# Nanobody design against polyphosphate glucokinase

The target is polyphosphate glucokinase from Actinomycetes.

Target sequence: MSPPALPRTLVVDSGGTGIKALVLDAHGRMITPRRRVATPYPCPTSVFLETVRSLAEPLGEYERASIGVPGVLRHGRVVHTPHFVTVAGPFTPADPQLVEQWRGFDVAAALSLVLGVPVRAVNDAEMAGCSVIAGRGFEVVITLGTGFGFAMFDGGHLLPKVEMSAHVFQKGETYDQRLGNVTRARIGRERWNARMVEAIDGLRRVFFWDHLYVGGGNARHLRVDLGPDVTTVPNIAGLLGGAALWREELEGHVGAGAP

Starting nanobody, numbered sequentially along the chain: EVQLVESGGGLVQPGGSLRLSCAASGVTFSIISVGWFRQAPGKGREFVATHKVYRGTERTNYADSVKGRFTISRDNAGNSVYLQMNSLRAEDTAVYYCLFAISTSVRTPIFDVYWGQGTQVTVSS

Predicted structure:
Amino acid sequence: MSPPALPRTLVVDSGGTGIKALVLDAHGRMITPRRRVATPYPCPTSVFLETVRSLAEPLGEYERASIGVPGVLRHGRVVHTPHFVTVAGPFTPADPQLVEQWRGFDVAAALSLVLGVPVRAVNDAEMAGCSVIAGRGFEVVITLGTGFGFAMFDGGHLLPKVEMSAHVFQKGETYDQRLGNVTRARIGRERWNARMVEAIDGLRRVFFWDHLYVGGGNARHLRVDLGPDVTTVPNIAGLLGGAALWREELEGHVGAGAP
Amino acid sequence: EVQLVESGGGLVQPGGSLRLSCAASGVTFSIISVGWFRQAPGKGREFVATHKVYRGTERTNYADSVKGRFTISRDNAGNSVYLQMNSLRAEDTAVYYCLFAISTSVRTPIFDVYWGQGTQVTVSS
Repeated sequence: MSPPALPRTLVVDSGGTGIKALVLDAHGRMITPRRRVATPYPCPTSVFLETVRSLAEPLGEYERASIGVPGVLRHGRVVHTPHFVTVAGPFTPADPQLVEQWRGFDVAAALSLVLGVPVRAVNDAEMAGCSVIAGRGFEVVITLGTGFGFAMFDGGHLLPKVEMSAHVFQKGETYDQRLGNVTRARIGRERWNARMVEAIDGLRRVFFWDHLYVGGGNARHLRVDLGPDVTTVPNIAGLLGGAALWREELEGHVGAGAP
Repeated sequence: EVQLVESGGGLVQPGGSLRLSCAASGVTFSIISVGWFRQAPGKGREFVATHKVYRGTERTNYADSVKGRFTISRDNAGNSVYLQMNSLRAEDTAVYYCLFAISTSVRTPIFDVYWGQGTQVTVSS
């Protein structure tokens, strides 16, 4: 018997506006270009599964998969997802029938069956975080993009997801509302940086992390020293963390997918 | 209504064998994939084996931890799937679930996934 080949990972980043996929080698390098489709609405779980299957079909061979899902997952099962349960996409009303269908949906197991490989499923900020953490102590990851992503790791193990983006930050508005991309563009870099300093200082006083990583597309707009406990990671992306999601420290935290 | 019923679980000594069965009833349209997943105490549900037959493409995959010891098979006439488990180990102790992906209509690629109720396998010296 030949020794096992180093695994290729299908990585899926599912969002409220688009679903993206590519294949990484064992070292996290792209084997395929990225493919993208618009997120279907309405998006029942059956439509979601077929959308991912169809997106992945032309990407060739892989031995495992990783998927990032908006909202809160535990052990590969959806606790809350903000977009797929809406009538017409982000910022439209939730459909109660879709909310009930998505509640408890075992994305990892269902997608494993559909793709025919083991699957690990987490929130998109958690997947991105897997590529940057050192795996020691209490590490927090913030991703700055459309919204405010948040992930926590202890000793390299994923902690339960906290939806910090939805918590009130300032003036009756949430972290998403005060710090998201739309607001950054509207208020400008200087004022946005001042808010980021306030947010990080406030969170430091709650979480007492050993280290904080700040990444995502809008991290490039940070122009302030956030302290010696903070590393800016400008090239962090959910898709590129997908191979790292398969580390042994994450087994049992991320749903179906034993190697 | 589609229903999946697992059977064949039980208590077995290390090195022993078990054969799990899963029978599907109420299937109106095509079964495109079948699989076995397991959940050990304190862990998430993990992939064991899948068998996918869709549009002439057939693929069987196993978790590395069971490769060479477990065999998935299917009886299309009876809408049943099986898992032959040989050389069982203590770490194989889990509730085993069968899953079926079944199309929602004759002509669409849209499908739903159905879970069984689970059957306990205990490997103990």

All structures and binding effects here are model predictions, not experimental findings.

## Variant 1

Q: Would you expect changing the binder's Gly35 to Thr, in CDR1, to help it engage the target?

A: No, it should greatly hinder predicted engagement. Gly35 only grazes target Leu113, and with threonine the model finds no reliable binding arrangement, which suggests little room for a side chain. The starting design remains the reference.

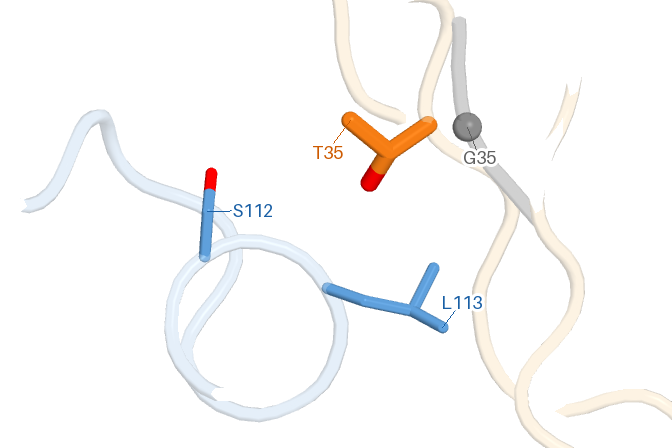
Gly35 to Thr near target Ser112 and Leu113, with the old side chain gray, the new one orange and target residues blue. Here and below, any dashes link polar atoms that lie close in one sampled model; the discussion ignores those that don't recur across predictions.

## Variant 2

Q: Can a variant with Thr104 to Val, in CDR3, out-bind the reference?

A: No, it is predicted to roughly tie. Neither residue touches the target consistently, so the hydroxyl probably contributes little. A backbone hydrogen bond between binder Arg45 and target Ala256 disappears at no evident cost. Thr104 stays.

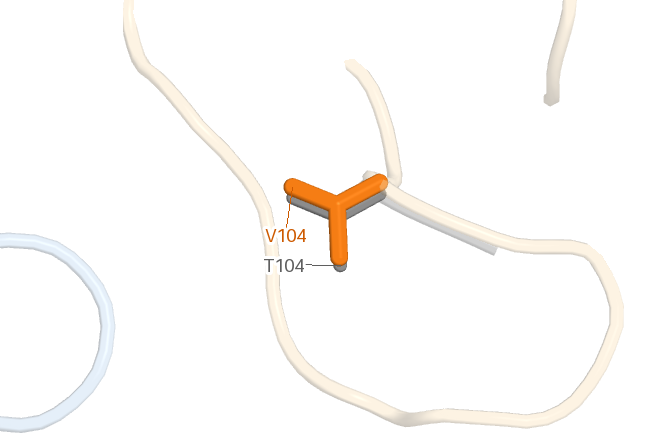
Thr104 to Val, with no target residue close enough to draw.

## Variant 3

Q: Could Ile32 to Tyr, in CDR1, weaken the interaction?

A: Unlikely; it should strengthen predicted binding. Isoleucine makes no lasting contact, whereas tyrosine rests against target Arg53 and Val114. Its longer, flat side chain plausibly bridges these two helical residues. Binder Lys52 also gains a hydrogen bond to the target's Leu115 backbone, and binder Tyr54 gains packing and a hydrogen bond with target Glu57. This variant becomes the reference.

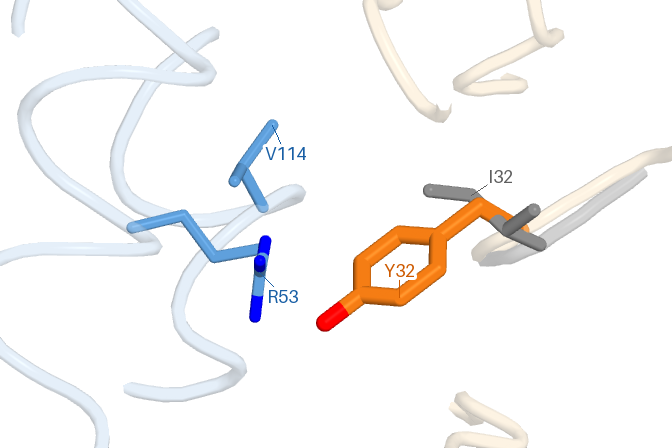
Ile32 to Tyr beside target Arg53 and Val114.

## Variant 4

Q: Would you expect Ser33 to Glu (CDR1), Tyr54 to Leu (CDR2) and Val113 to Asn (CDR3) together to help engagement?

A: No, predicted engagement is far poorer, with no dependable placement on the target. In the reference, Ser33 hydrogen-bonds to the target's Leu113 backbone, Tyr54 hydrogen-bonds to target Arg53 and Glu57, and binder Val113 sits against target Ala110 and Leu113. The substitutions remove both hydroxyls and make a hydrophobic contact polar, but their effects cannot be separated. None is kept.

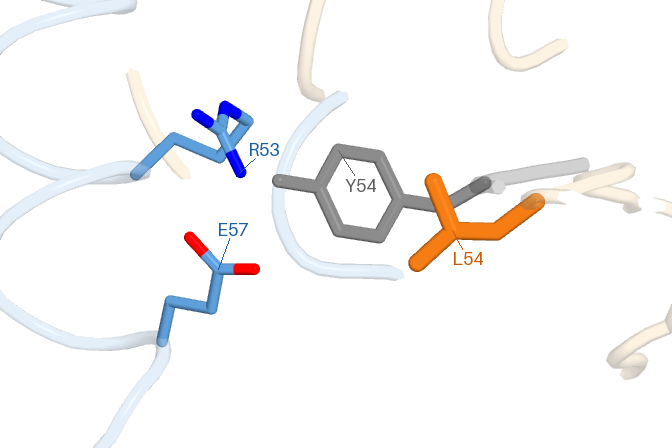
Tyr54 to Leu near target Arg53 and Glu57, with the variant laid onto the earlier design's pose.

## Variant 5

Q: Can a variant combining Tyr32 to Val and Gly35 to Leu (CDR1) with Lys52 to Val (CDR2) out-bind the reference?

A: No, it falls far short in the prediction, and no credible complex emerges. It gives up the ring that meets target Arg53 and Val114 and the lysine that bonds to the target's Val114 and Leu115 backbone. It also adds bulk at position 35, where threonine alone was damaging. Any of these could contribute, and the reference stands.

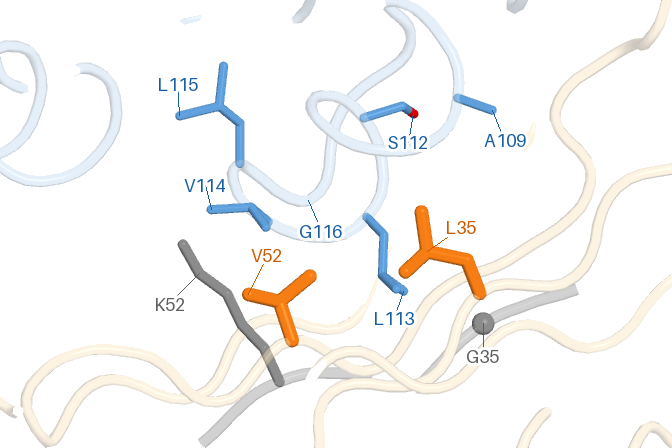
Lys52 to Val and Gly35 to Leu, laid onto the earlier design's pose, near target Ala109 and Ser112 through Gly116.

## Variant 6

Q: Could Lys52 to Leu alone weaken the interaction?

A: Yes, the model suggests it does. Lysine's amine can donate hydrogen bonds to backbone carbonyls where the target helix ends, at Val114 and Leu115. Leucine cannot, and merely brushes target Leu113 through Gly116. Binder Tyr54 also loses target Glu57, and binder Arg59 loses its salt bridge to target Glu61. Lys52 stays.

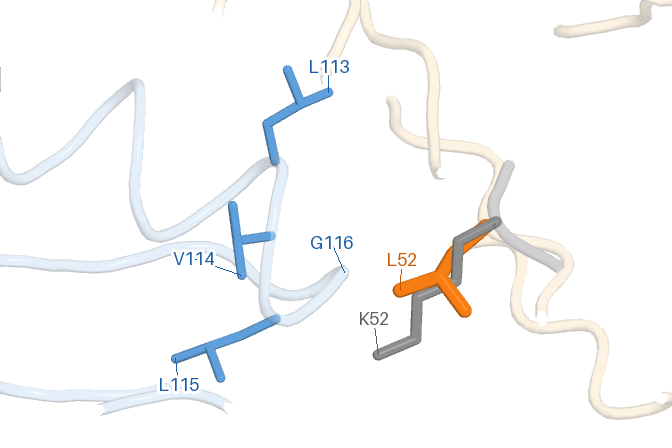
Lys52 to Leu beside target Leu113, Val114, Leu115 and Gly116.

## Variant 7

Q: Would you expect Thr50 to Ile, in CDR2, to help engagement?

A: No, it should hinder modelled engagement. Threonine touches target Leu113 and Gly116 and hydrogen-bonds to the Gly116 backbone. Isoleucine keeps the packing and adds target Ser112, but has no hydroxyl for that bond. Binder Lys52 loses its bonds to the target backbone too, and binder Phe47 leaves target Val117. Extra hydrophobic contact seems a poor trade here, so Thr50 stays.

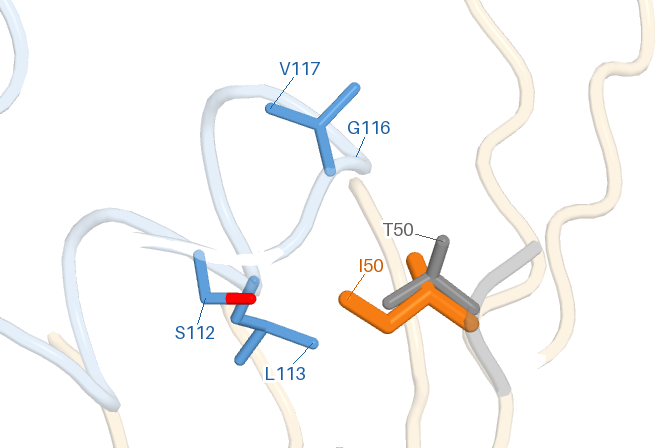
Thr50 to Ile near target Ser112, Leu113, Gly116 and Val117.

## Variant 8

Q: Can a variant with Ser33 to Asp out-bind the reference?

A: No, its predicted binding falls short. Aspartate still touches target Leu113 but loses serine's hydrogen bond to that backbone, probably because a carboxylate cannot donate to a carbonyl. Binder Tyr32, Lys52 and Ala101 each lose contact with part of the same target helix. Ser33 is retained.

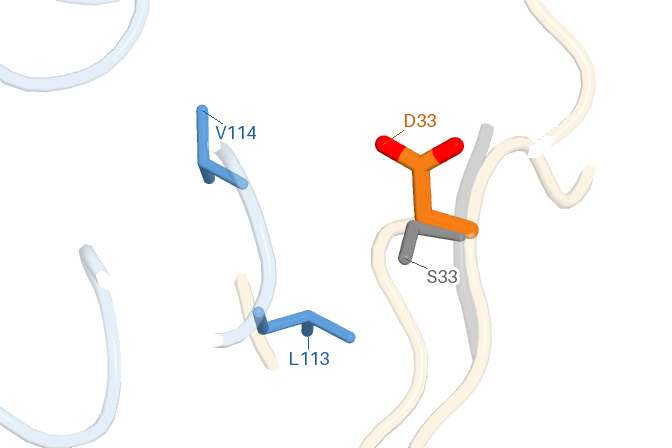
Ser33 to Asp beside target Leu113 and Val114.

## Variant 9

Q: Could Ile31 to Val and Val34 to Thr (CDR1), with Ala101 to Leu (CDR3), weaken the interaction?

A: Unlikely; together they should strengthen computed binding. Position 31 has no regular target contact either way, and position 34 still only skims target Leu113. Ala101 meets target Leu113, while leucine reaches Val114 as well. Fuller hydrophobic coverage may outweigh the few contacts lost elsewhere, though this variant does not isolate the leucine. All three substitutions enter the reference.

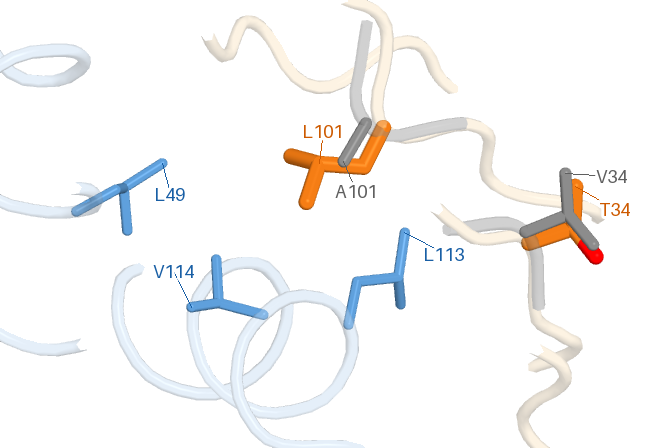
Ala101 to Leu and Val34 to Thr near target Leu49, Leu113 and Val114.

## Variant 10

Q: Would you expect Arg55 to Gly and Arg59 to His (CDR2), with Leu101 to Ile, to help engagement?

A: No, they are predicted to hinder it. Position 55 loses a faint contact with target Glu57, and histidine does not reproduce Arg59's salt bridge to target Glu61. Isoleucine still covers target Leu113 and Val114, and other hydrophobic contacts grow. Lost positive charge near the glutamates could matter, as could isoleucine's different branching. The reference is unchanged.

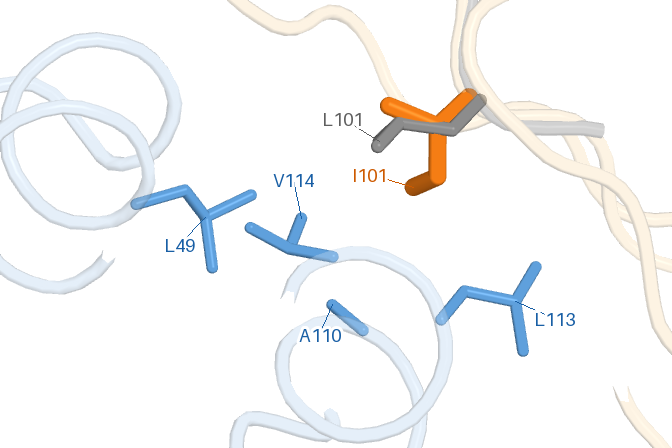
Leu101 to Ile near target Leu49, Ala110, Leu113 and Val114.

## Variant 11

Q: Can a variant with binder Val113 to Thr out-bind the reference?

A: No, the prediction is about a tie. Both residues lie against target Ala110, and their similar shapes may explain the tolerance. Elsewhere, the binder gains packing on target Ala109 and Leu113 and loses some on Gly116. Valine stays.

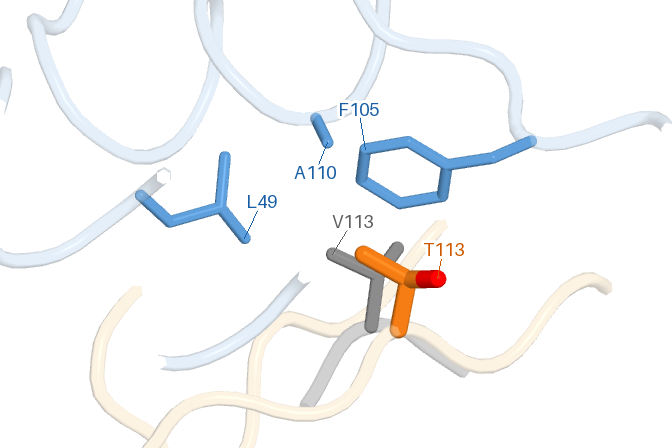
Binder Val113 to Thr near target Leu49, Phe105 and Ala110.

## Variant 12

Q: Could Thr34 to Val, Tyr54 to Glu and Ile110 to Leu (CDR3) together weaken the interaction?

A: Unlikely; predicted binding stays similar. Position 34 remains in marginal contact with target Leu113. Glu54 replaces a hydrogen bond to target Glu57 with a nearby like charge, and binder Arg59 loses its salt bridge. However, Leu110 meets target Ser46, Val47 and Glu50, where the reference's isoleucine has no stable contact. Gains and losses may cancel, and none of these substitutions is adopted.

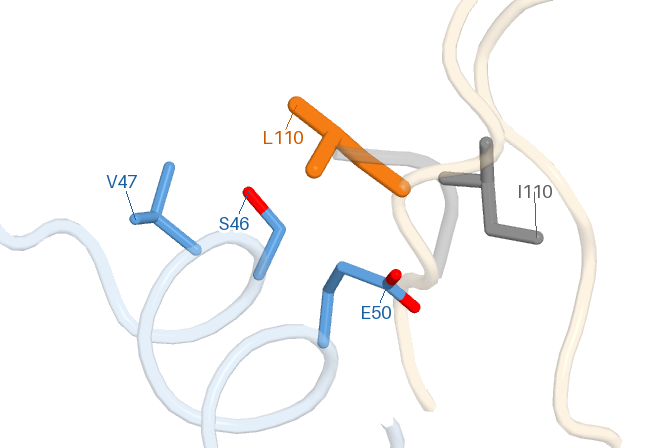
Ile110 to Leu beside target Ser46, Val47 and Glu50.

## Variant 13

Q: Would you expect Arg55 to Lys to help engagement?

A: No, modelled engagement seems unaffected. Both side chains are positive and only just reach target Glu57, so little change is unsurprising. A new contact between binder Arg45 and target Gly257 brings no clear benefit. Arg55 stays.

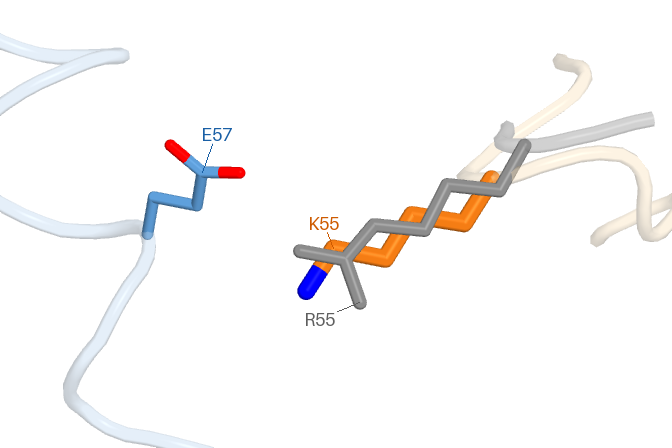
Arg55 to Lys near target Glu57.

## Variant 14

Q: Can a variant with Ile110 to Gly out-bind the reference?

A: Yes, it is predicted to. Glycine only lightly touches target Ser46 and Glu50, but neighboring binder Phe111 gains a backbone-to-backbone hydrogen bond with Ser46. Isoleucine has no steady contact to lose, and glycine's flexibility may let CDR3 settle against this helix. This variant becomes the reference.

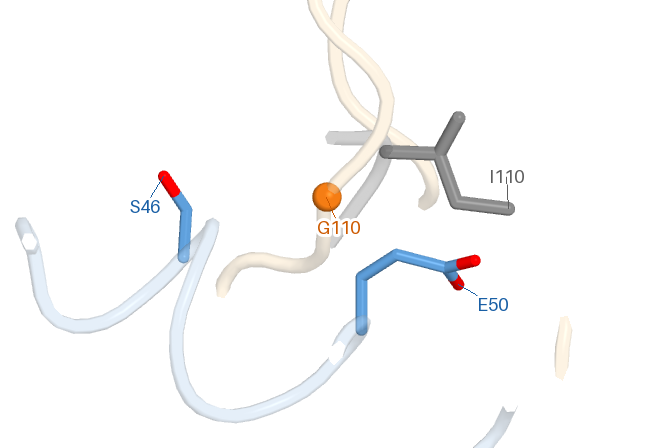
Ile110 to Gly near target Ser46 and Glu50.

## Variant 15

Q: Could Leu101 to Arg weaken the interaction?

A: Yes, it likely weakens it greatly, according to the model. Arginine still lies against target Leu113 and Val114, but burying a charge on that hydrophobic surface is probably costly. Binder Tyr32 also loses target Arg53 and Val114. New hydrogen bonds from binder Arg45 and Lys52 do not compensate, and Leu101 stays.

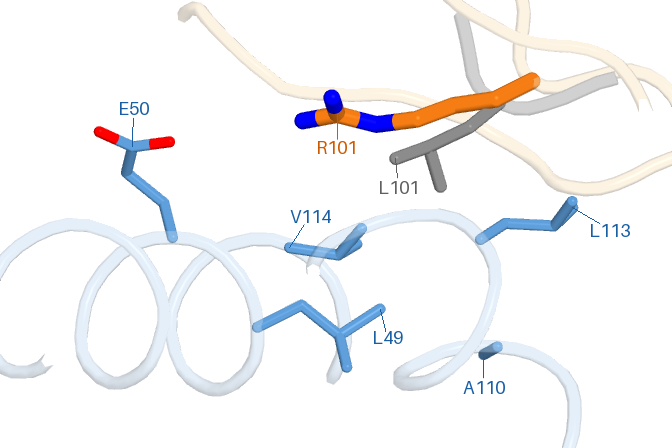
Leu101 to Arg near target Leu49, Glu50, Ala110, Leu113 and Val114.

## Variant 16

Q: Would you expect Leu99 to Pro, in CDR3, to help engagement?

A: No, predicted engagement is about the same. Proline preserves leucine's contact with target Leu113, suggesting that a compact nonpolar residue suffices. Binder Phe37 gains target Ser112, while binder Asn61 loses packing on target Gly116. Leu99 stays.

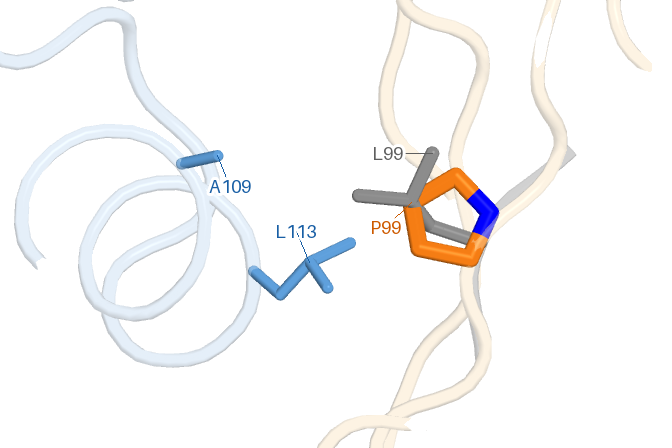
Leu99 to Pro near target Ala109 and Leu113.

## What the predictions favor

The best design is Variant 14, with a confidently modelled interface and far better predicted binding than the start. It carries Ile31 to Val, Ile32 to Tyr, Val34 to Thr, Ala101 to Leu and Ile110 to Gly.

Final sequence: EVQLVESGGGLVQPGGSLRLSCAASGVTFSVYSTGWFRQAPGKGREFVATHKVYRGTERTNYADSVKGRFTISRDNAGNSVYLQMNSLRAEDTAVYYCLFLISTSVRTPGFDVYWGQGTQVTVSS

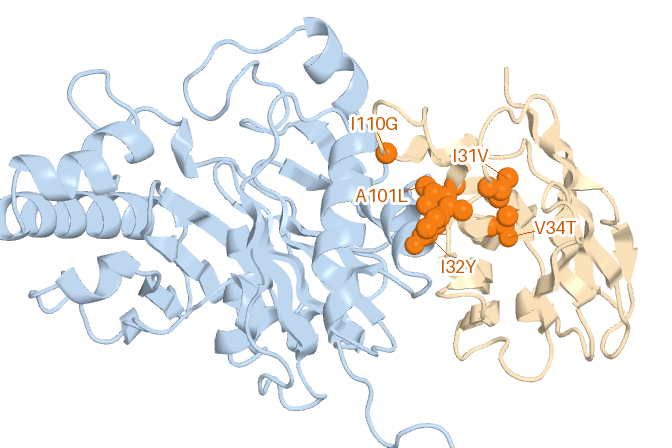
The final complex, with the target pale blue, the binder pale orange and side chains that differ from the start as orange spheres.

The predictions favor nonpolar cover for the target helix running from Ala109 to Val114. Binder Leu99 and Leu101 supply it, alongside Val113 and framework Phe37, Phe47 and Trp115. Proline is tolerated at binder position 99, and threonine at 113.

Where that helix ends, the target's backbone calls for hydrogen-bond donors: binder Ser33 for Leu113, Lys52 for Val114, and Thr50 and Asn61 for Gly116.

Along the other target helix, the models favor binder Tyr32 against Arg53, Phe111 against Leu49, Glu50 and Arg53, and glycine at binder position 110 beside Ser46. Binder Arg59 pairs with target Glu61, though that salt bridge may be dispensable.

The predictions argue against added bulk at binder position 35, a charged arginine at 101, an acidic residue at 33, and hydrophobic replacements for the donors at 50 and 52.